# A nanobody against an endonuclease domain-containing protein

Target, an endonuclease domain-containing protein: MASNEFGAATARESTHNRARRLRRGMTHPERLLWSVLRNRGLGGLKFRRQCPIGSYVVDFYCHERRLVVEVDGESHEGQEKKDARRQEFLQEFGYQVFRVTNDEVLSNLEGVALGIAKAAGVMV

Starting nanobody, numbered sequentially along the chain: QVQLVESGGGVVQPGRSLRLSCAASGSISSLFTMGWYRQAPGKQRELVASIFVLIDVTNYADSVKGRFTISRDNSKNTMYLQMNSLKPEDTAVYYCYAIYISRNPGGYSSAAEYWGQGTQVTVSS

Predicted complex (target, then binder):
């Protein structure tokens, strides 16, 4: 394997992916999580939302840690096989993936934030 | 609702110190993150220092490391930014900010971000 880098073929967003990303807003659980990630709110780390990686658009991404955060929303319901392939792709290309459910974000935001911080290596 | 009020800004000579305060008042939820941003004329707002309260981890911009110290006094709902060895490049309006989270009835979380109105710091001869 020559590299785990985001290659030239994946550096450009396809017309389909761009159009889908522009039509897709954040869900309420995603907005809630963003409210504690934005403005370097979690450990001073810079997160980006709706970040294209390969043919996928991930919910949140921290480049400093190559950490992807995914919130399972209604669009992922009933798509276990597709989600597994997505996660395998990201991990094979060197991304760490932290996955949470809508309910976890809504009912345990502090716990989700701590999990993200641990995954990102934000330690005392 | 939470209100944040900064104080302690002023005009000082290079090499001197200032201590900024940010007092929080109003309906208090669980503090998630607190910190200081600054904005110089013609520049984008930048993070200066923050505390991630859940595990008490501080973060500083590279330009202020070793010179600035962020702290808080929970008994007074106040945070501080001790600014030592001030340079002309530190001239800016300094804003405190905080992110609070709360658990609503039914067990669901909410979060809110609050900003102060700013205090001017000017470092010049």
């Amino acid at each position: 394997m020559a590299s785990n880098e985001f290659g030239a073929a994946t550096a450009r967003e396809s017309t389909h992916n761009r159009a889908r990303r522009l039509r897709r807003g954040m869900t309420h659980p995603e907005r809630l999580l963003w409210s504690v990630l934005r403005n370097r709110g979690l450990g001073g780390l810079k997160f980006r939302r709706q970040c294209p990686i390969g043919s996928y658009v991930v919910d949140f991404y921290c480049h400093e840690r190559r950490l992807v955060v995914e919130v399972d929303g209604e669009s992922h319901e009933g798509q276990e096989k597709k989600d597994a392939r997505r996660q395998e792709f990201l991990q094979e290309f060197g991304y760490q993936v932290f996955r949470v459910t809508n309910d976890e974000v809504l009912s345990n935001l502090e716990g989700v934030a701590l999990g993200i911080a641990k995954a990102a290596g934000v330690m005392v | 609702q939470v209100q944040l009020v900064e104080s302690g800004g002023g005009v000082v000579q290079p090499g001197r110190s200032l201590r900024l305060s940010c007092a929080a008042s109003g309906s208090i939820s669980s503090l998630f993150t607190m910190g200081w941003y600054r904005q110089a004329p013609g520049k984008q707002r930048e993070l200066v220092a923050s505390i991630f309260v859940l595990i008490d981890v501080t973060n500083y911009a590279d330009s202020v490391k070793g010179r600035f110290t962020i702290s808080r006094d929970n008994s007074k709902n106040t945070m501080y930014l001790q600014m030592n060895s001030l340079k002309p490049e530190d001239t800016a309006v300094y804003y405190c900010y905080a992110i609070y989270i709360s658990r609503n009835p039914g067990g669901y979380s909410s979060a809110a971000e609050y900003w102060g109105q700013g205090t001017q710091v000017t470092v010049s001869s």

All structures and effects on binding here are computed estimates, untested by experiment.

## CDR3 and its neighbors

With lysine in place of the binder's Ile101, the interface is plausibly far less stable. Isoleucine packs against the target's Val36, Leu109 and Glu110, while the lysine variant has no reliable modeled pose. Despite the nearby glutamate, a charge probably fits poorly between hydrophobic side chains.

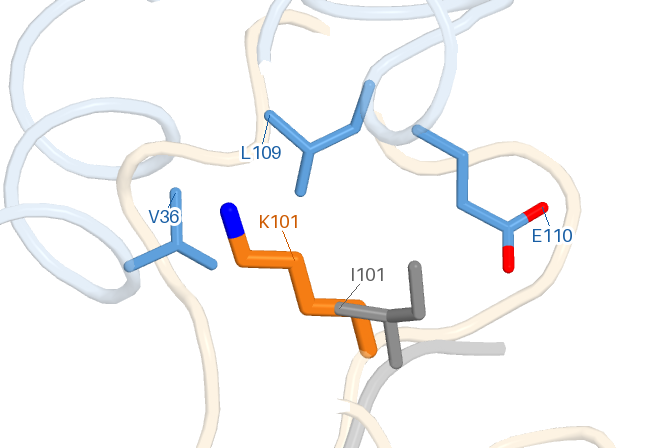
Lysine (orange) in place of Ile101 (gray), overlaid on the earlier pose beside target Val36, Leu109 and Glu110 (blue). In every panel, a dashed line is a polar contact in that particular model; the text goes by what most predictions agree on, which may be fewer bonds.

If you put valine in place of the binder's Ala111, predicted binding goes down sharply. Alanine grazes the target's Leu32, Ser35, Val36 and Leu109; valine makes no consistent contact. Binder Leu54 also loses target Glu110, and binder Ile99 loses target Val36, suggesting that the extra bulk displaces the nanobody.

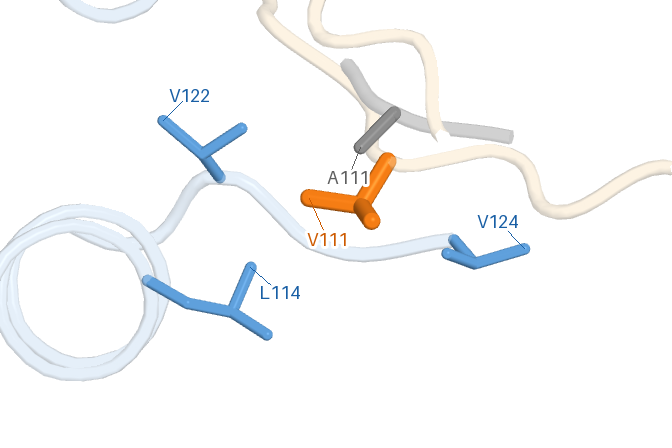
Valine in place of Ala111, with the old binder overlaid on the new pose and target Leu114, Val122 and Val124 drawn.

Given phenylalanine in place of the binder's Ile101, modeled binding drops steeply. No dependable pose replaces the packing on target Val36, Leu109 and Glu110. Since lysine fares similarly, the site seems to need a compact shape as well as hydrophobicity.

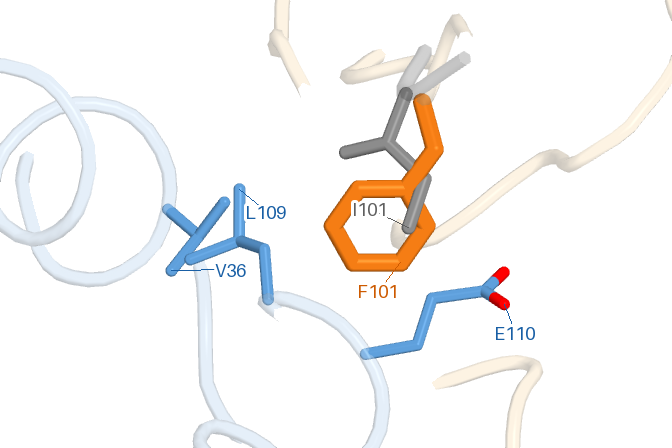
Phenylalanine in place of Ile101, near target Val36, Leu109 and Glu110.

The next variant has asparagine in place of Thr33, leucine in place of Val57 and leucine in place of Ile99, and its predicted binding is much weaker than that of the best design so far, still the starting one. Asn33 keeps the hydrogen bond to the backbone of target Gly41 but loses the packing there. Leu57 holds target Val122 but not Val124, and Leu99 still meets target Val36.

Elsewhere, binder Phe32 and Asn59 gain packing, while binder Ile55 leaves target Val122 and binder Glu113 loses its hydrogen bond to target Asn39. No single substitution can be blamed.

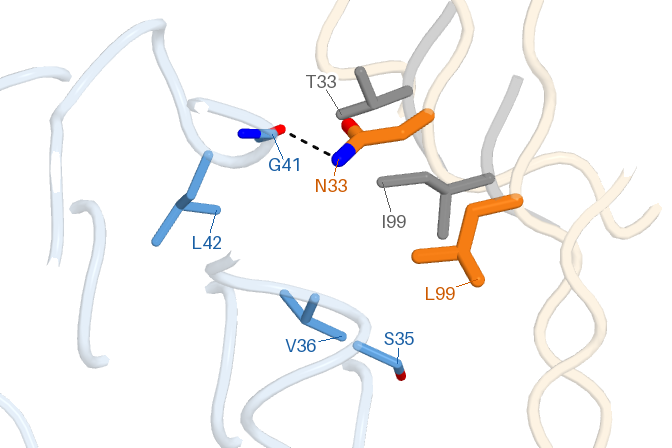
Leucine in place of Ile99 and asparagine in place of Thr33, near target Ser35, Val36, Gly41 and Leu42.

## The aromatic residues of CDR1 and CDR2

Taken on its own, threonine in place of the binder's Phe32 appears to disfavor binding strongly in the model. The ring rests on the target's Val36 and Ala113, and without it no trustworthy pose emerges. Threonine is probably too small to cover this helical surface.

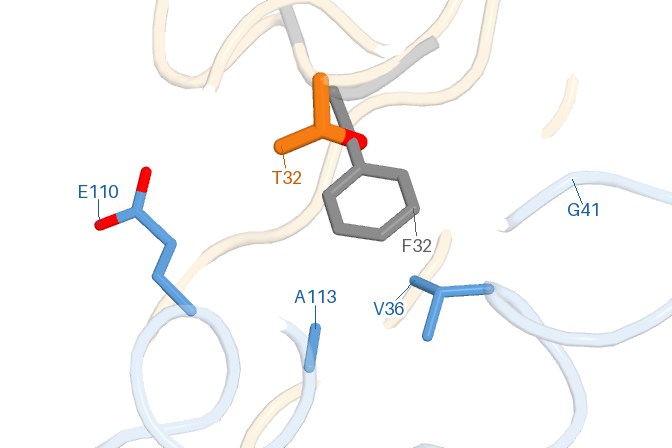
Threonine in place of Phe32, overlaid on the earlier pose near target Val36 and Ala113.

One would expect the variant with histidine in place of Phe52 to bind far more weakly than the best design so far. Phenylalanine packs against target Leu42 and Ala117; with histidine, the placement of the binder is uncertain. A polar ring likely suits this nonpolar patch poorly.

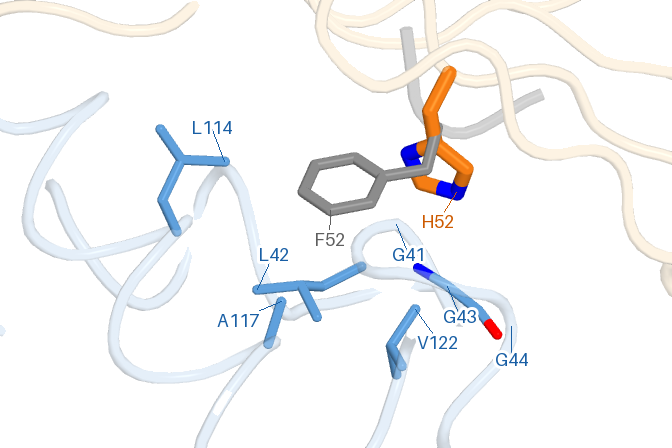
Histidine in place of Phe52, overlaid on the earlier pose near target Leu42 and Ala117.

With asparagine in place of the binder's Phe52, the modeled interface is plausibly much less stable. Again no credible pose preserves the packing on target Leu42 and Ala117. Both replacements are smaller and more polar than phenylalanine, which points to a need for hydrophobic bulk.

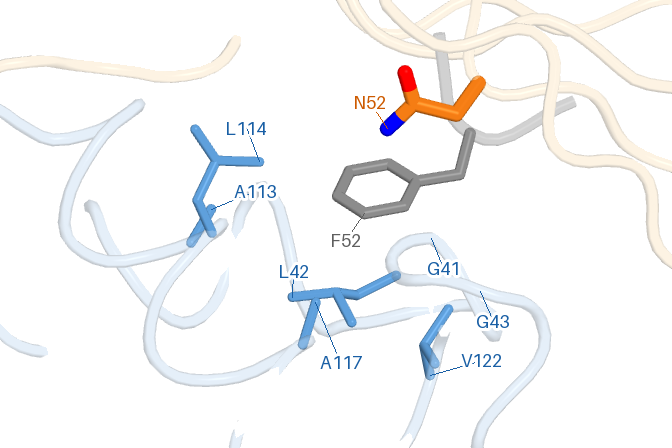
Asparagine in place of Phe52, overlaid on the earlier pose near target Leu42 and Ala117.

## The Arg38 loop and the nanobody core

If you put aspartate in place of the binder's Glu113, predicted binding goes up. The salt bridge to target Arg38 persists, the hydrogen bond to target Asn39 disappears, and binder Ile99 gains packing on target Gly41. The shorter acid may let the surfaces settle closer. This variant becomes the best design so far.

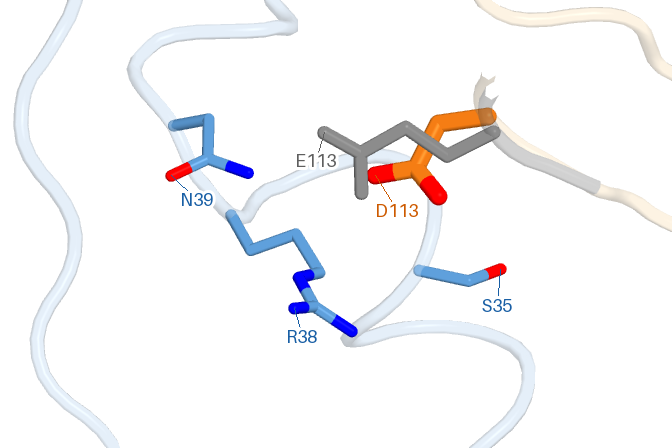
Aspartate in place of Glu113, near target Ser35, Arg38 and Asn39.

Given valine in place of the binder's Met34, computed binding rises. Neither residue touches the target consistently, and binder Ile101 loses its packing on target Val36 and Leu109, so the contacts do not explain the gain. This position usually faces the nanobody core and may influence how the loops sit. Val34 is carried forward with Asp113.

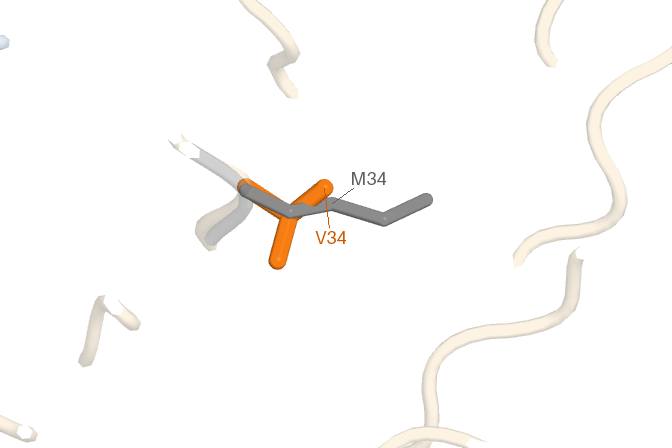
Valine in place of Met34, with no target residue close enough to draw.

## Around target residues 106 to 110

For the variant with phenylalanine in place of Tyr108, predicted binding is on par with the best design so far. Tyrosine packs on target Leu106, whereas phenylalanine only brushes it. Neither the hydroxyl nor close packing seems essential, and the substitution is not kept.

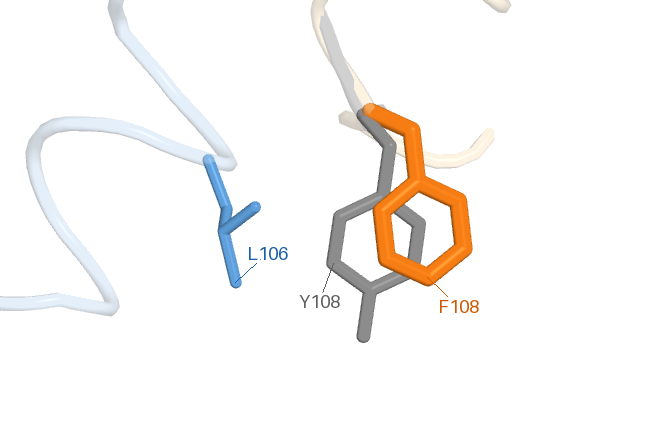
Phenylalanine in place of Tyr108, beside target Leu106.

Taken together, lysine in place of Ser30, aspartate in place of Tyr108 and tyrosine in place of Ser109 appear to favor binding in the model. Ser30 only skims target Glu110, but the longer, positive Lys30 packs against it and forms a salt bridge. Asp108 still packs on target Leu106.

Tyr109 keeps the backbone-to-backbone hydrogen bond with target Leu106 while giving up serine's other bonds to the target backbone. In exchange, it spreads across target Ser107, Asn108, Leu109 and Glu110 and hydrogen-bonds to that glutamate. Binder Tyr37 also regains packing on target Asn39. The credit cannot be divided from this variant, and all three substitutions enter the best design so far.

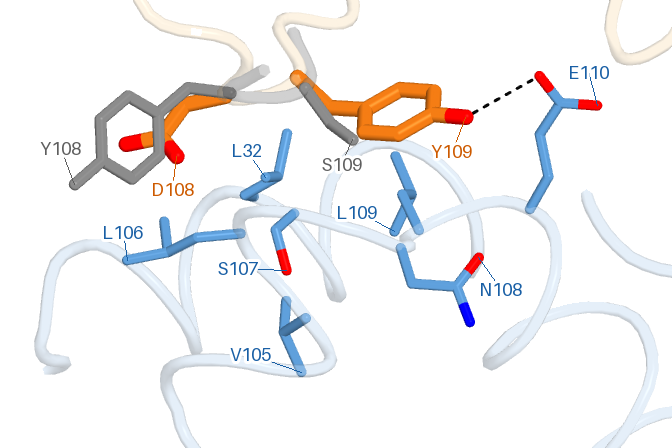
Tyrosine in place of Ser109 and aspartate in place of Tyr108, beside target residues Leu106 through Glu110.

## Across the binding face

One would expect the variant with tyrosine in place of Phe32 to bind about as tightly as the best design so far. The ring still covers target Val36 and Ala113, and the hydroxyl adds a hydrogen bond to the Val36 backbone. Considering the threonine result, the ring is probably what matters. Phe32 stays.

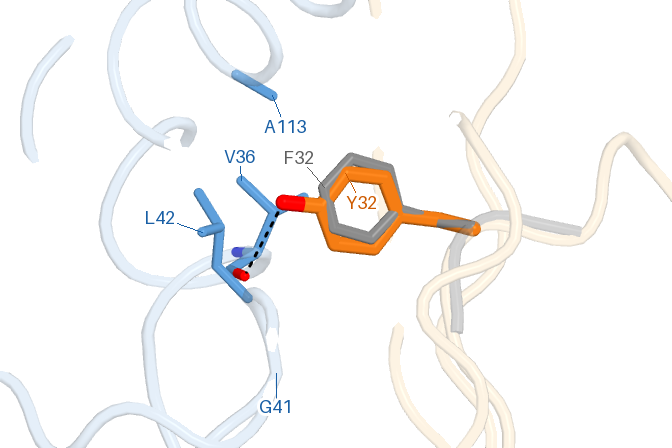
Tyrosine in place of Phe32, near target Val36, Gly41, Leu42 and Ala113.

With tryptophan in place of the binder's Tyr97, the modeled interface is plausibly as stable as before. Tryptophan loses the hydrogen bond to target Asn39 but packs on both Asn39 and Gly41, while binder Asn59 picks up target Gly43. Added packing may offset the lost bond. Tyr97 is retained.

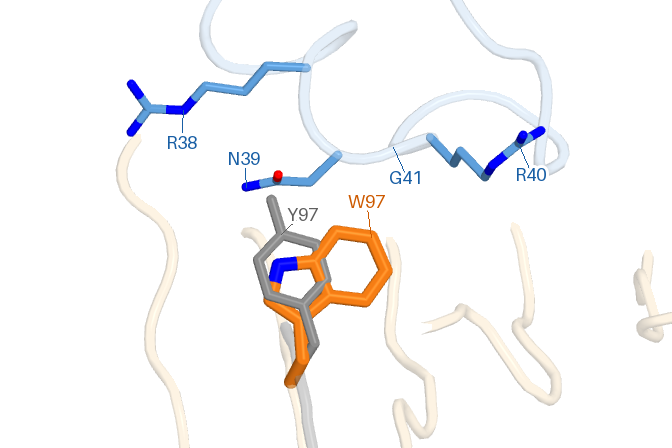
Tryptophan in place of Tyr97, beside target Arg38, Asn39, Arg40 and Gly41.

If you put tyrosine back in place of the binder's Asp108, predicted binding stays put. Packing extends from target Leu106 to Ser107 without evident benefit, and Asp108 remains. This reversal suggests that the earlier joint gain comes from Lys30, Tyr109 or both.

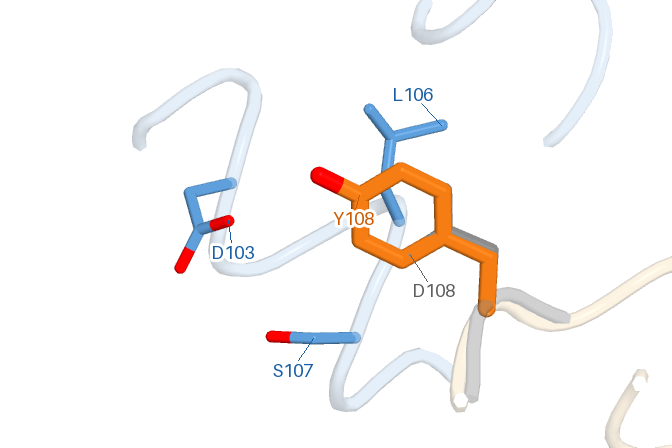
Tyrosine in place of Asp108, near target Asp103, Leu106 and Ser107.

Given valine in place of the binder's Ile55, computed binding stays level. The contact moves from target Val124 to Met123, and binder Val57 loses target Val122. The end of the target chain seems to accept either branched side chain, and Ile55 is kept.

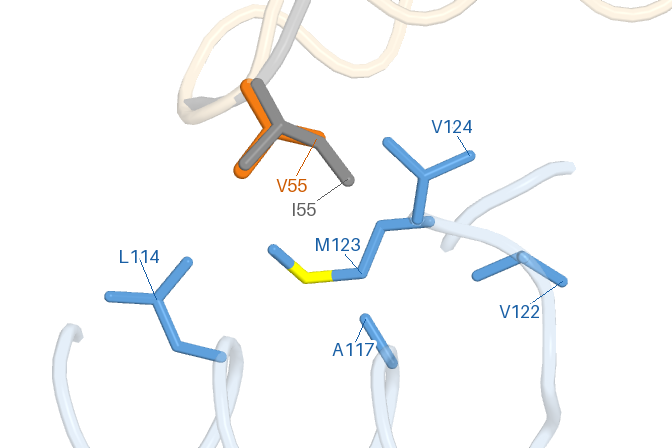
Valine in place of Ile55, near target Val122, Met123 and Val124.

With leucine in place of Phe52, tyrosine in place of Leu54 and aspartate in place of Tyr109, the variant's predicted binding is far weaker than that of the best design so far. Beforehand, Phe52 packs on target Leu42, Gly43 and Ala117, Leu54 on target Glu110 and Leu114, and Tyr109 along target Ser107 to Glu110. Afterward, no reliable pose is found. Losing the ring at binder position 52, crowding at 54 or placing an acid near target Glu110 could each contribute, but none is isolated.

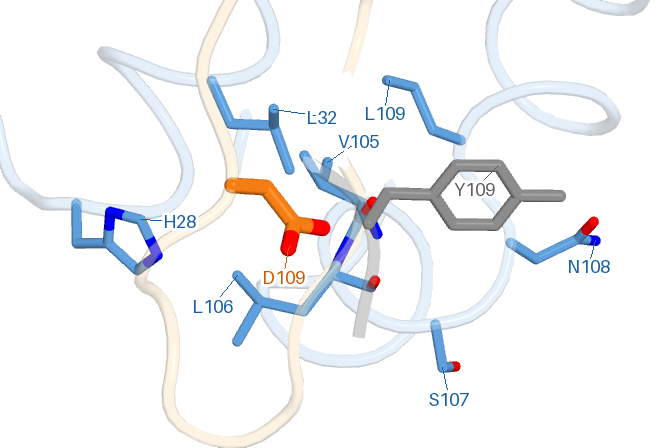
Aspartate in place of Tyr109, overlaid on the earlier pose near target Leu106, Ser107, Asn108 and Leu109.

## What this target wants from a binder

The best design overall carries Lys30, Val34, Asp108, Tyr109 and Asp113. Its interface is modeled with confidence, and it is predicted to bind far better than the starting nanobody.

Its sequence is: QVQLVESGGGVVQPGRSLRLSCAASGSISKLFTVGWYRQAPGKQRELVASIFVLIDVTNYADSVKGRFTISRDNSKNTMYLQMNSLKPEDTAVYYCYAIYISRNPGGDYSAADYWGQGTQVTVSS

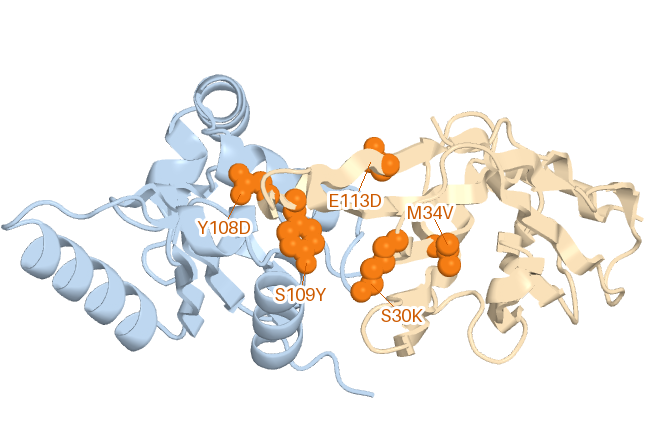
The final complex, with the target pale blue, the binder pale orange and the side chains that differ from the start as orange spheres.

The predictions favor a hydrophobic center: an aromatic ring at binder position 32 over target Val36 and Ala113, phenylalanine at 52 against target Leu42 and Ala117, isoleucine at 101 and a small alanine at 111. Aliphatic residues at binder positions 54, 55 and 57 extend the packing toward the target's tail, and valine at 34 seems to help indirectly.

Around this center, they favor aspartate at binder position 113 opposite target Arg38, and the combination of Lys30 and Tyr109 engaging target Glu110. Binder Thr33, Tyr37 and Tyr97 hydrogen-bond to the target loop around Asn39 and Gly41. Binder positions 55, 97 and 108 tolerate the alternatives tried.

The models argue against small or polar replacements for the binder's rings at 32 and 52, against a long charged or aromatic side chain at 101, and against added bulk at 111.